# Successive changes in a nanobody against a DUF968 domain-containing protein

The target is a DUF968 domain-containing protein, possibly a single domain of it.

Target sequence: MRSPKRLAEIRKLPCVRCGNPSSQAAHSNSAKHGKGRGIKSSDLFVIPLCFKCHAAFDRFELGNRAKSEAMFEKWLVRVERMLNQTDKEIF

Starting nanobody, numbered sequentially along the chain: QVQLQESGGGLVQPGGSLRLSCAASGSISNVFFAGWYRQAPGKQREPVAISLNGGRTIYAEPVKGRFTISRDNAQNKVYLQMNSLKPEDTAVYYCWLEYMFSFDESWGQGTQVTVSS

Predicted structure:
Amino acid sequence: MRSPKRLAEIRKLPCVRCGNPSSQAAHSNSAKHGKGRGIKSSDLFVIPLCFKCHAAFDRFELGNRAKSEAMFEKWLVRVERMLNQTDKEIF
Amino acid sequence: QVQLQESGGGLVQPGGSLRLSCAASGSISNVFFAGWYRQAPGKQREPVAISLNGGRTIYAEPVKGRFTISRDNAQNKVYLQMNSLKPEDTAVYYCWLEYMFSFDESWGQGTQVTVSS
């Protein structure tokens, strides 16, 4: 699944790890989210990370694959809380 | 892990205002979220207002435009200004933090807000 709209919304959010206001869209490194060799995971599984946190996450410097996948799931919950305000409709 | 104590609840008429305060026993500058939840009788606890590190705020739709969250990191306090109160705002209001790296949560004991003629 690709969603340029979701990626644009994600880039507006602060880093879910450290709160830095300058963030990048970071895809899940998990195959269950569609990650493969040379293939990014689904745009449904994207979080905002600043440059430093993004690089550390992609290099597994924050923990092994299992720990990184667990952290990613918790960061997705933060994203859902943050997007709730931006996804609300106005009559 | 910090201890949280709410104050400022009470009985108020519809259309009235209250300001809730939450005092933390330690620094709140390293939390990712600071906020307020509420629980009405017979309902699940629900988010009301959340402040992100960096000053962004999130509000539940029923309170948008009426409630304002703010925080004072120097004093380790979180506030909820509640204006134009309605009977459906009647609930126990809980102060809440989520820590940036551990994801641990801290909760206050709650303060009752009752909006009744």

The structures described here are computed models, and each mutant is labelled by a predicted interface score, not by a measured affinity.

## N53V + I58L + M100K

The first template was the starting nanobody. In CDR2, N53 had no steady contact with the target, while I58 packed against M82 and Q85 on a target helix. In CDR3, M100 rested its side chain on C18 in a target loop and made a hydrogen bond to R78 through its backbone.

Scoring of N53V + I58L + M100K against the target placed the mutant above the template, a predicted gain. V53 now grazed C18 and G19, and L58 kept both of I58's neighbors. K100 gave up C18 but retained the backbone hydrogen bond. The light nonpolar contact from V53 may have helped, but the three changes were not separated. All three were carried into the new template.

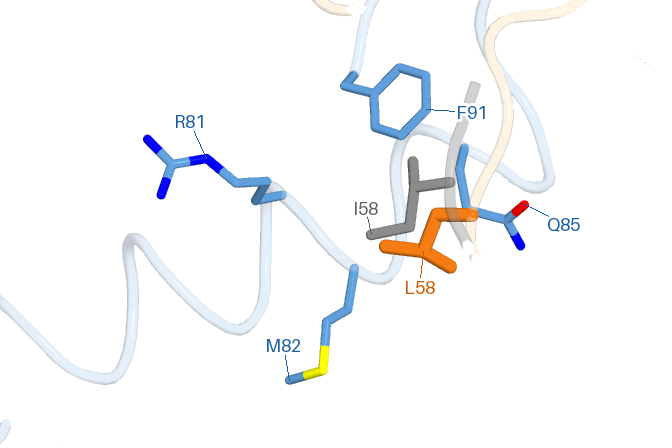
Close-up of I58L with target residues R81, M82, Q85 and F91; the old side chain is gray, the new one orange and the target blue. These views use one predicted model apiece and draw its polar contacts as dashes; the discussion ignores those that don't recur across predictions.

## L52I + R56S + F103G

Two of these changes lay in CDR2 and one in CDR3. L52 packed against M82, and the side chain of R56 hydrogen-bonded to the backbone of K12. F103 covered K74, W75 and R78 on the target helix.

If L52I + R56S + F103G were introduced into the binder, binding to the target would be expected to weaken. I52 still met M82, but S56 had no steady contact and G103 only brushed R78. The missing aromatic surface at 103 is a likely cause, although the lost hydrogen bond at 56 could have added to it. The template stayed as it was.

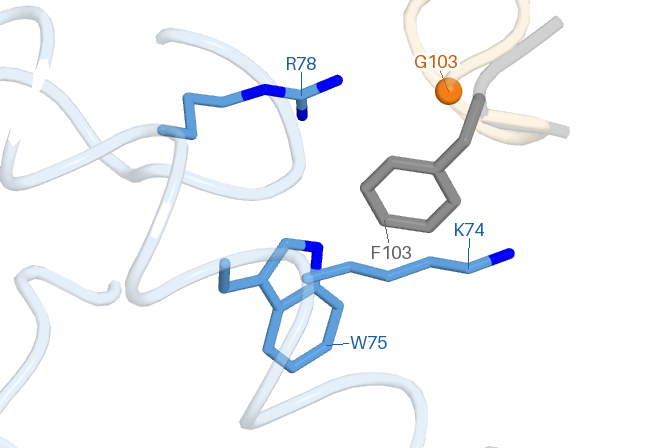
Close-up of F103G with target residues K74, W75 and R78.

## L58V + Y99V + F101S

In the template, L58 in CDR2 packed against M82 and Q85. In CDR3, Y99 made a backbone hydrogen bond to R78, and F101 lay against R17 in the target loop.

Mutant: L58V + Y99V + F101S; predicted classification: strongly affinity-reducing. The model gave no trustworthy placement for this mutant, so its new contacts cannot be described. Cutting side-chain bulk at 58 and 101 together may have cost too much packing, but the share of each change is unknown. None was kept.

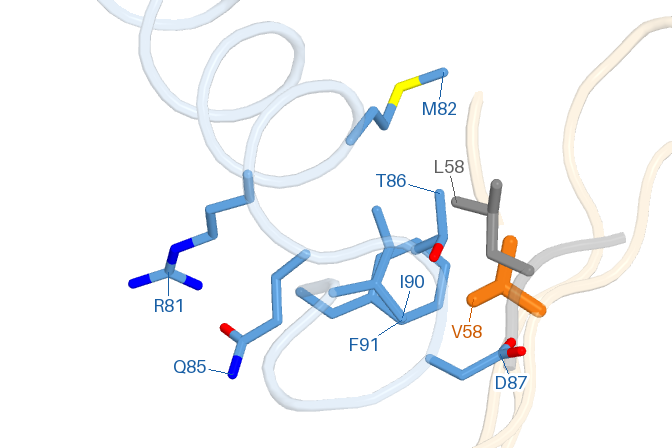
Close-up of L58V with target residues R81, M82, Q85, T86, D87, I90 and F91.

## F32W + L58M + W96E

This mutant changed one residue in each CDR. F32 in CDR1 sat among C15, V16, R78 and M82, bridging the target's loop and helix. L58 in CDR2 packed against M82 and Q85, and W96 in CDR3 packed against R81.

After F32W + L58M + W96E, the binder was predicted to hold on to the target far more loosely than the template did. Again, no dependable pose was available to show what replaced the old contacts. One plausible reason is the loss of W96's large aromatic surface, but the bulkier ring at 32 could equally be responsible. The template was retained.

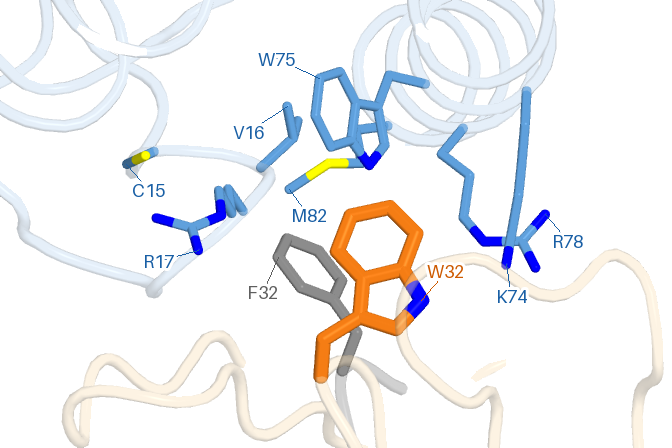
Close-up of F32W with target residues C15, V16, R17, K74, W75, R78 and M82.

## F33T + L58Y

F33 in CDR1 packed against R78, R81 and M82, all on one target helix. L58 in CDR2 touched M82 and Q85.

For the F33T + L58Y variant, the interface with the target was predicted to bind worse. T33 only skimmed R81. Y58 did more than L58 had: its side chain hydrogen-bonded to the backbone of R81 and M82 and packed against R81, M82 and Q85. F32, itself unchanged, lost its contact with C15. The small threonine probably gave up more packing than the tyrosine returned. Neither change was adopted.

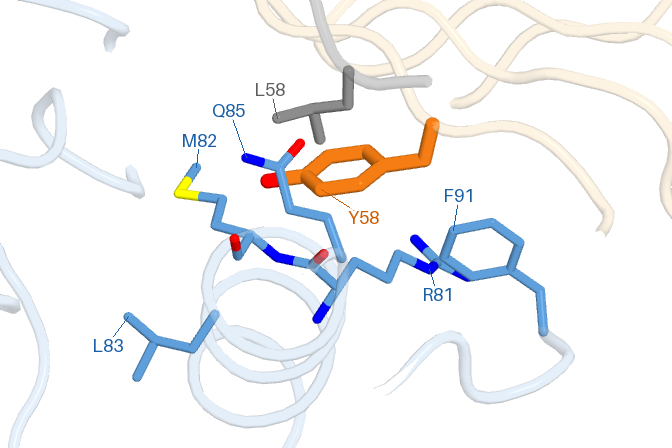
Close-up of L58Y with target residues R81, M82, L83, Q85 and F91.

## S29D + L58K + Y99F

S29 in CDR1 had no steady contact. L58 in CDR2 packed against M82 and Q85, and Y99 in CDR3 used its backbone to hydrogen-bond to R78.

Applied to this binder, S29D + L58K + Y99F was predicted to be roughly neutral for binding the target. D29 still touched nothing steadily, and F99 kept the backbone hydrogen bond. The side chain of K58 hydrogen-bonded to the backbone of L83 and to N84. V53 gained packing on G19, while F32 lost C15. The new polar contacts at 58 may have offset the nonpolar packing that leucine had supplied. The template did not change.

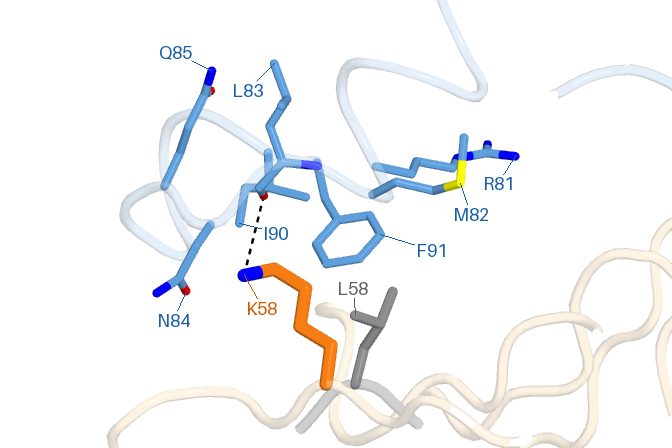
Close-up of L58K with target residues R81, M82, L83, N84, Q85, I90 and F91.

## I28L + L52I

I28 in CDR1 had no steady contact with the target. L52 in CDR2 packed against M82.

Scoring of I28L + L52I against the target placed the mutant above the template, again a predicted gain. L28 still made no steady contact, I52 kept M82, and F32 lost C15. These contacts do not explain the improvement; a subtle difference in how the isomeric side chains fit is possible. Both changes joined V53, L58 and K100 in the new template.

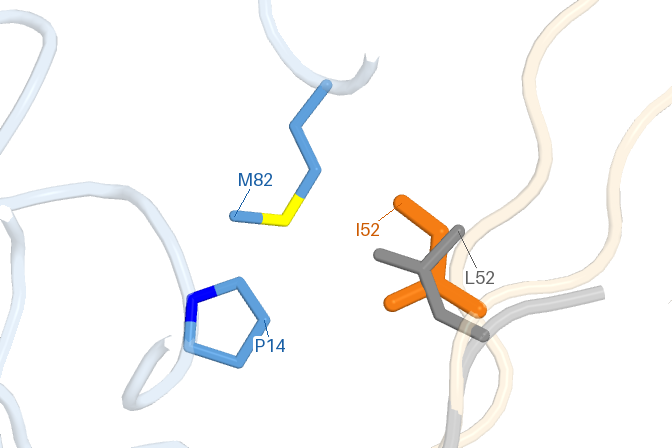
Close-up of L52I with target residues P14 and M82.

## F32L + I52T + F103T

F32 in CDR1 now packed against V16, R78 and M82. I52 in CDR2 met M82, and F103 in CDR3 lay over K74, W75 and R78.

If F32L + I52T + F103T were introduced into the binder, binding to the target would be expected to weaken greatly. No reliable pose was obtained, so the replacement contacts are unknown. Removing two aromatic rings and a nonpolar side chain at once probably stripped away much of the packing, though no single change can be blamed. The template stood.

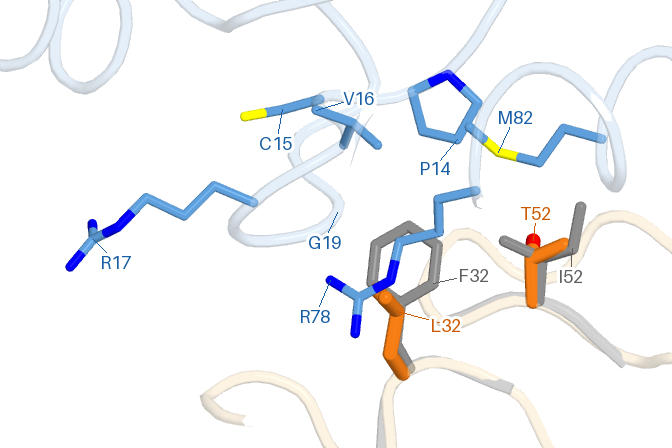
Close-up of F32L and I52T, with the variant laid onto the earlier design's pose, and target residues P14, C15, V16, R17, G19, R78 and M82.

## G54D + S102T

Neither G54 in CDR2 nor S102 in CDR3 had a steady contact with the target.

Mutant: G54D + S102T; predicted classification: approximately affinity-neutral. D54 packed against P14 in the target loop, while T102 remained without a steady contact. V53 also packed against G19, and A60 against F91. Proline offers no charge to pair with aspartate, which may be why the added contact brought no clear benefit. The changes were not carried forward.

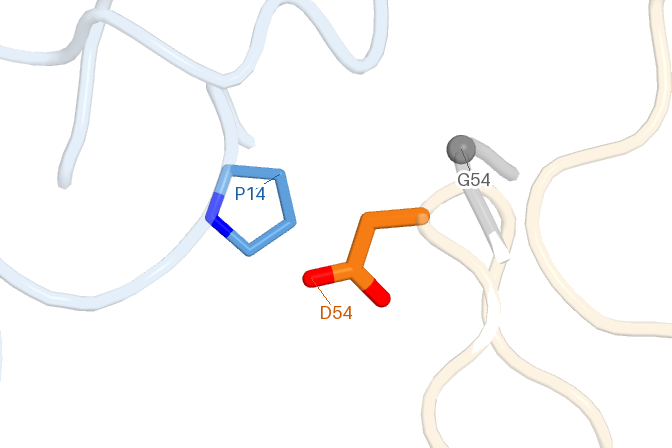
Close-up of G54D with target residue P14.

## G54D + R56S + Y99F

G54 in CDR2 had no steady contact. Nearby, the side chain of R56 hydrogen-bonded to the backbone of K12. Y99 in CDR3 made its backbone hydrogen bond to R78.

After G54D + R56S + Y99F, the binder was predicted to hold on to the target about as tightly as the template did. D54 packed against P14, S56 lost the bond to K12, and F99 kept the one to R78. V53 also gained G19. The added packing may have compensated for the lost hydrogen bond. The template was left unaltered.

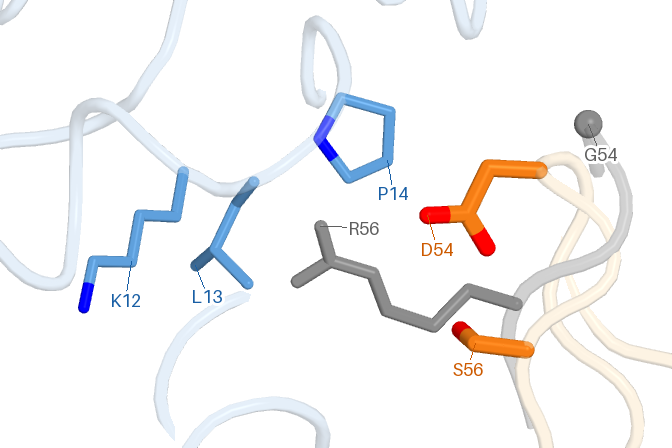
Close-up of R56S and G54D with target residues K12, L13 and P14.

## F33W + I52R + L58E

F33 in CDR1 packed against R78, R81 and M82. In CDR2, both I52 and L58 packed against M82.

For the F33W + I52R + L58E variant, the interface with the target was predicted to bind much worse. W33 met the same three residues as F33. R52 packed against P14 and M82, whereas E58 left M82 for F91. V53 gained G19, and R56 lost its hydrogen bond to K12. Placing charged side chains against nonpolar M82 and F91, with no polar partner, is a plausible cause, but the changes were tested only together. None was kept.

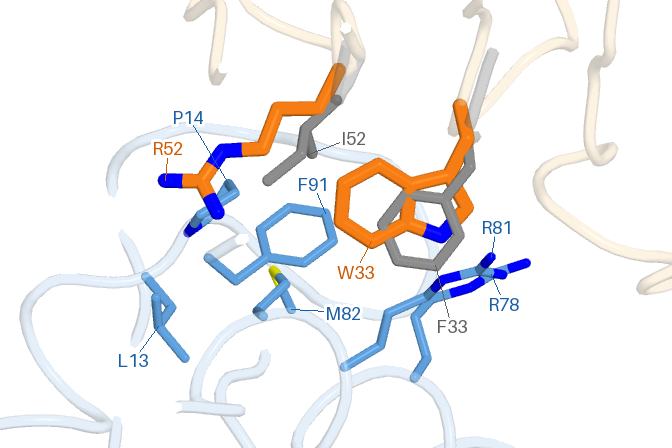
Close-up of F33W and I52R with target residues L13, P14, R78, R81, M82 and F91.

## S29D + G54D

S29 in CDR1 and G54 in CDR2 both lacked steady contacts with the target.

Applied to this binder, S29D + G54D was predicted to be close to neutral for binding the target. D29 still had no steady contact, and D54 packed against P14. Neither new negative charge found a positively charged partner, which may explain the small effect. The template remained in place.

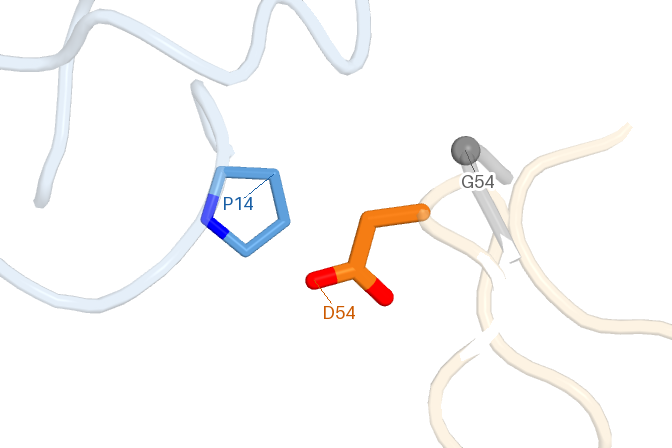
Close-up of G54D with target residue P14.

## F32L + L58M + E98Q

F32 in CDR1 packed against V16, R78 and M82, and L58 in CDR2 against M82. E98 in CDR3 formed a salt bridge with R78.

Scoring of F32L + L58M + E98Q against the target placed the mutant far below the template, a large predicted loss. L32 kept only R78, M58 shifted to R81 and F91, and Q98 made a hydrogen bond to R78 in place of the salt bridge. Elsewhere, V53 gained G19, F101 gained a backbone-to-backbone hydrogen bond with R17, and S102 gained a backbone hydrogen bond to R78 as K100 lost its own. Losing the aromatic ring at 32 and the negative charge at 98 probably outweighed these gains. The template was kept.

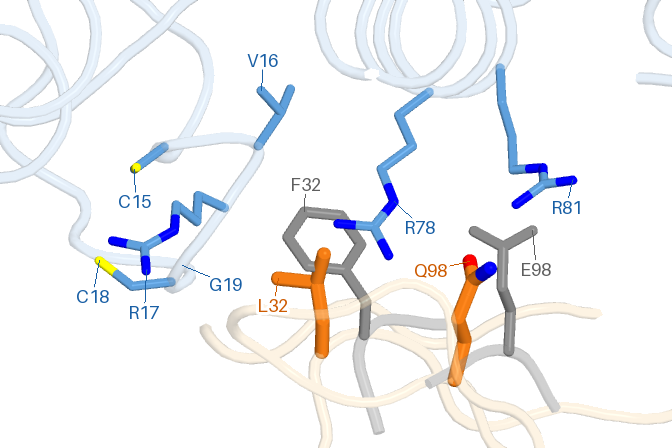
Close-up of F32L and E98Q with target residues C15, V16, R17, C18, G19, R78 and R81.

## F32W + L58I

F32 in CDR1 packed against V16, R78 and M82, and L58 in CDR2 against M82.

If F32W + L58I were introduced into the binder, binding to the target would be expected to weaken severely. W32 actually touched more of the target: C15, V16, R17, G19, R78 and M82. I58 moved to R81 and Q85, F33 lost M82, and W96 lost R81. The larger ring may have fitted only at its neighbors' expense, although L58I could also have contributed. Neither change was accepted.

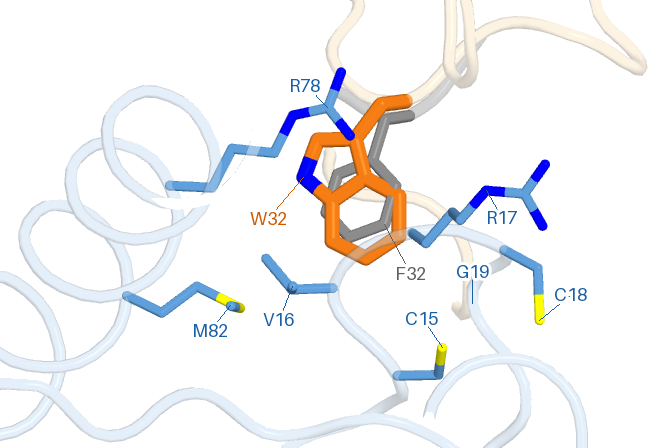
Close-up of F32W with target residues C15, V16, R17, C18, G19, R78 and M82.

## R56V + F103Y

The side chain of R56 in CDR2 hydrogen-bonded to the backbone of K12. F103 in CDR3 packed against K74, W75 and R78.

Mutant: R56V + F103Y; predicted classification: affinity-reducing. V56 made only a faint contact with P14. Y103 kept all three neighbors of F103 and added a hydrogen bond to W75. I52 gained P14, and E105 formed a salt bridge with R81. These contacts do not account for the predicted loss, since the gains look larger than the one missing hydrogen bond. The template was unchanged.

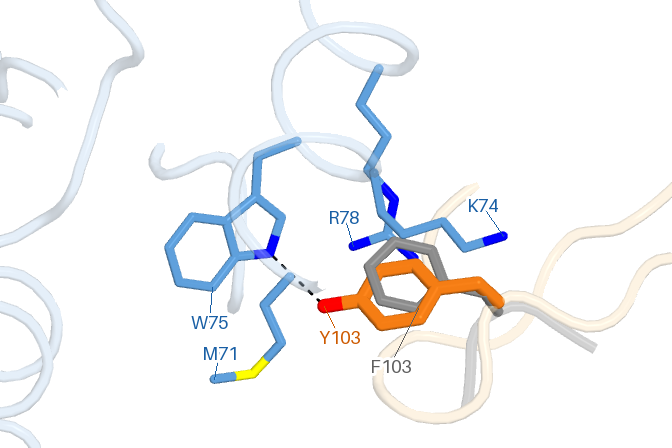
Close-up of F103Y with target residues M71, K74, W75 and R78.

## F33D + I52L + F101E

F33 in CDR1 packed against R78, R81 and M82. I52 in CDR2 packed against M82, and F101 in CDR3 against R17.

After F33D + I52L + F101E, the binder was predicted to hold on to the target about as tightly as the template did. D33 formed a salt bridge with R81, and E101 formed one with R17 while still packing against it. L52 touched R81 and M82. V53 gained P14, R56 exchanged the backbone of K12 for that of M82, and W96 lost R81. The new acid–arginine pairs may have paid for the lost aromatic packing. The template was not replaced.

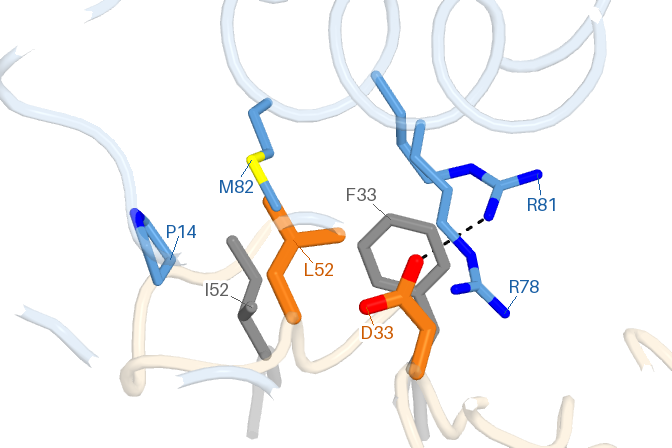
Close-up of F33D and I52L with target residues P14, R78, R81 and M82.

## Y59K + Y99I + F103L

Y59 in CDR2 had no steady contact. In CDR3, Y99 made its backbone hydrogen bond to R78, and F103 packed against K74, W75 and R78.

For the Y59K + Y99I + F103L variant, the interface with the target was predicted to bind worse. K59 made slight contact with T86 and E89, and I99 kept the backbone hydrogen bond. L103 held K74 and R78 but lost W75. V53 gained G19, while I50 lost R81. The missing aromatic contact with W75 is a reasonable explanation, though not an isolated one. None of these changes was retained.

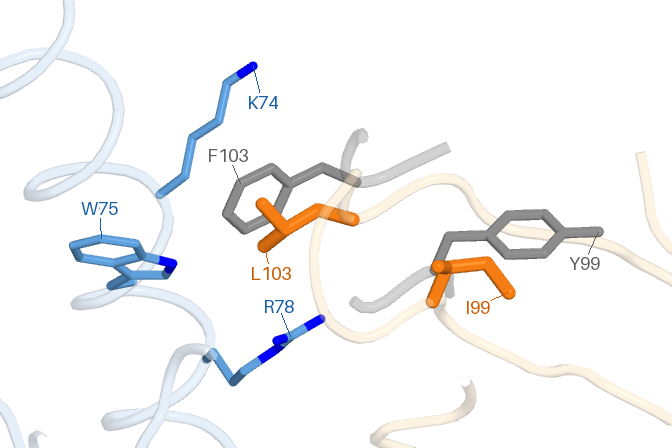
Close-up of F103L and Y99I with target residues K74, W75 and R78.

## Overall best design

The best design was the template formed by I28L + L52I on top of N53V + I58L + M100K. It was predicted to bind better than the starting nanobody, and its modelled interface carries moderate confidence.

Final nanobody: QVQLQESGGGLVQPGGSLRLSCAASGSLSNVFFAGWYRQAPGKQREPVAISIVGGRTLYAEPVKGRFTISRDNAQNKVYLQMNSLKPEDTAVYYCWLEYKFSFDESWGQGTQVTVSS

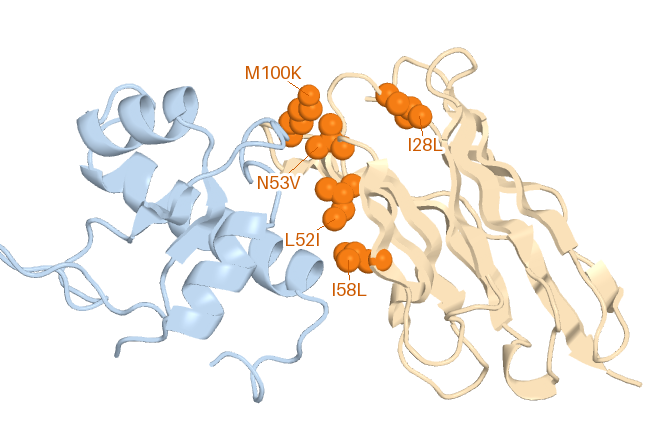
The whole final complex, with the target pale blue, the binder pale orange and the side chains that differ from the start shown as orange spheres.

## What this target wants from a binder

The predictions favor aromatic side chains over the target's arginine-rich helix and the neighboring loop. Phenylalanine at 32 is the clearest case: every mutant with leucine or tryptophan there was predicted to be far worse, though always alongside other changes. Phenylalanine at 103 also looks worth keeping, since glycine, threonine, leucine and tyrosine all appeared in losing combinations. W96 was changed only once, in a mutant with a large predicted loss.

Position 52 favors a nonpolar side chain facing M82. Isoleucine and leucine both served, while threonine and arginine appeared only in strongly losing mutants. At 58, leucine is the safest choice. Lysine was tolerated where it found hydrogen bonds, but valine, methionine, isoleucine, tyrosine and glutamate all came in losing sets.

Acidic side chains suit this target where they can reach an arginine. E98 pairs with R78, and its one replacement, glutamine, came with a large predicted loss. Aspartate at 33 and glutamate at 101 were tolerated together, each with an arginine partner. By contrast, aspartate at 29 or 54 found no such partner and brought no clear change.

Some positions are more forgiving. Phenylalanine at 99 was neutral in both mutants that carried it, consistent with a contact made through the backbone. R56 offers a useful hydrogen bond, but serine there was neutral in one combination and part of a loss in another.

The main things to avoid are shrinking several packing residues at once, enlarging position 32, and placing charge against M82 without a polar partner. Because most changes were tested in groups, these are leanings of the predictions, not settled rules for each residue.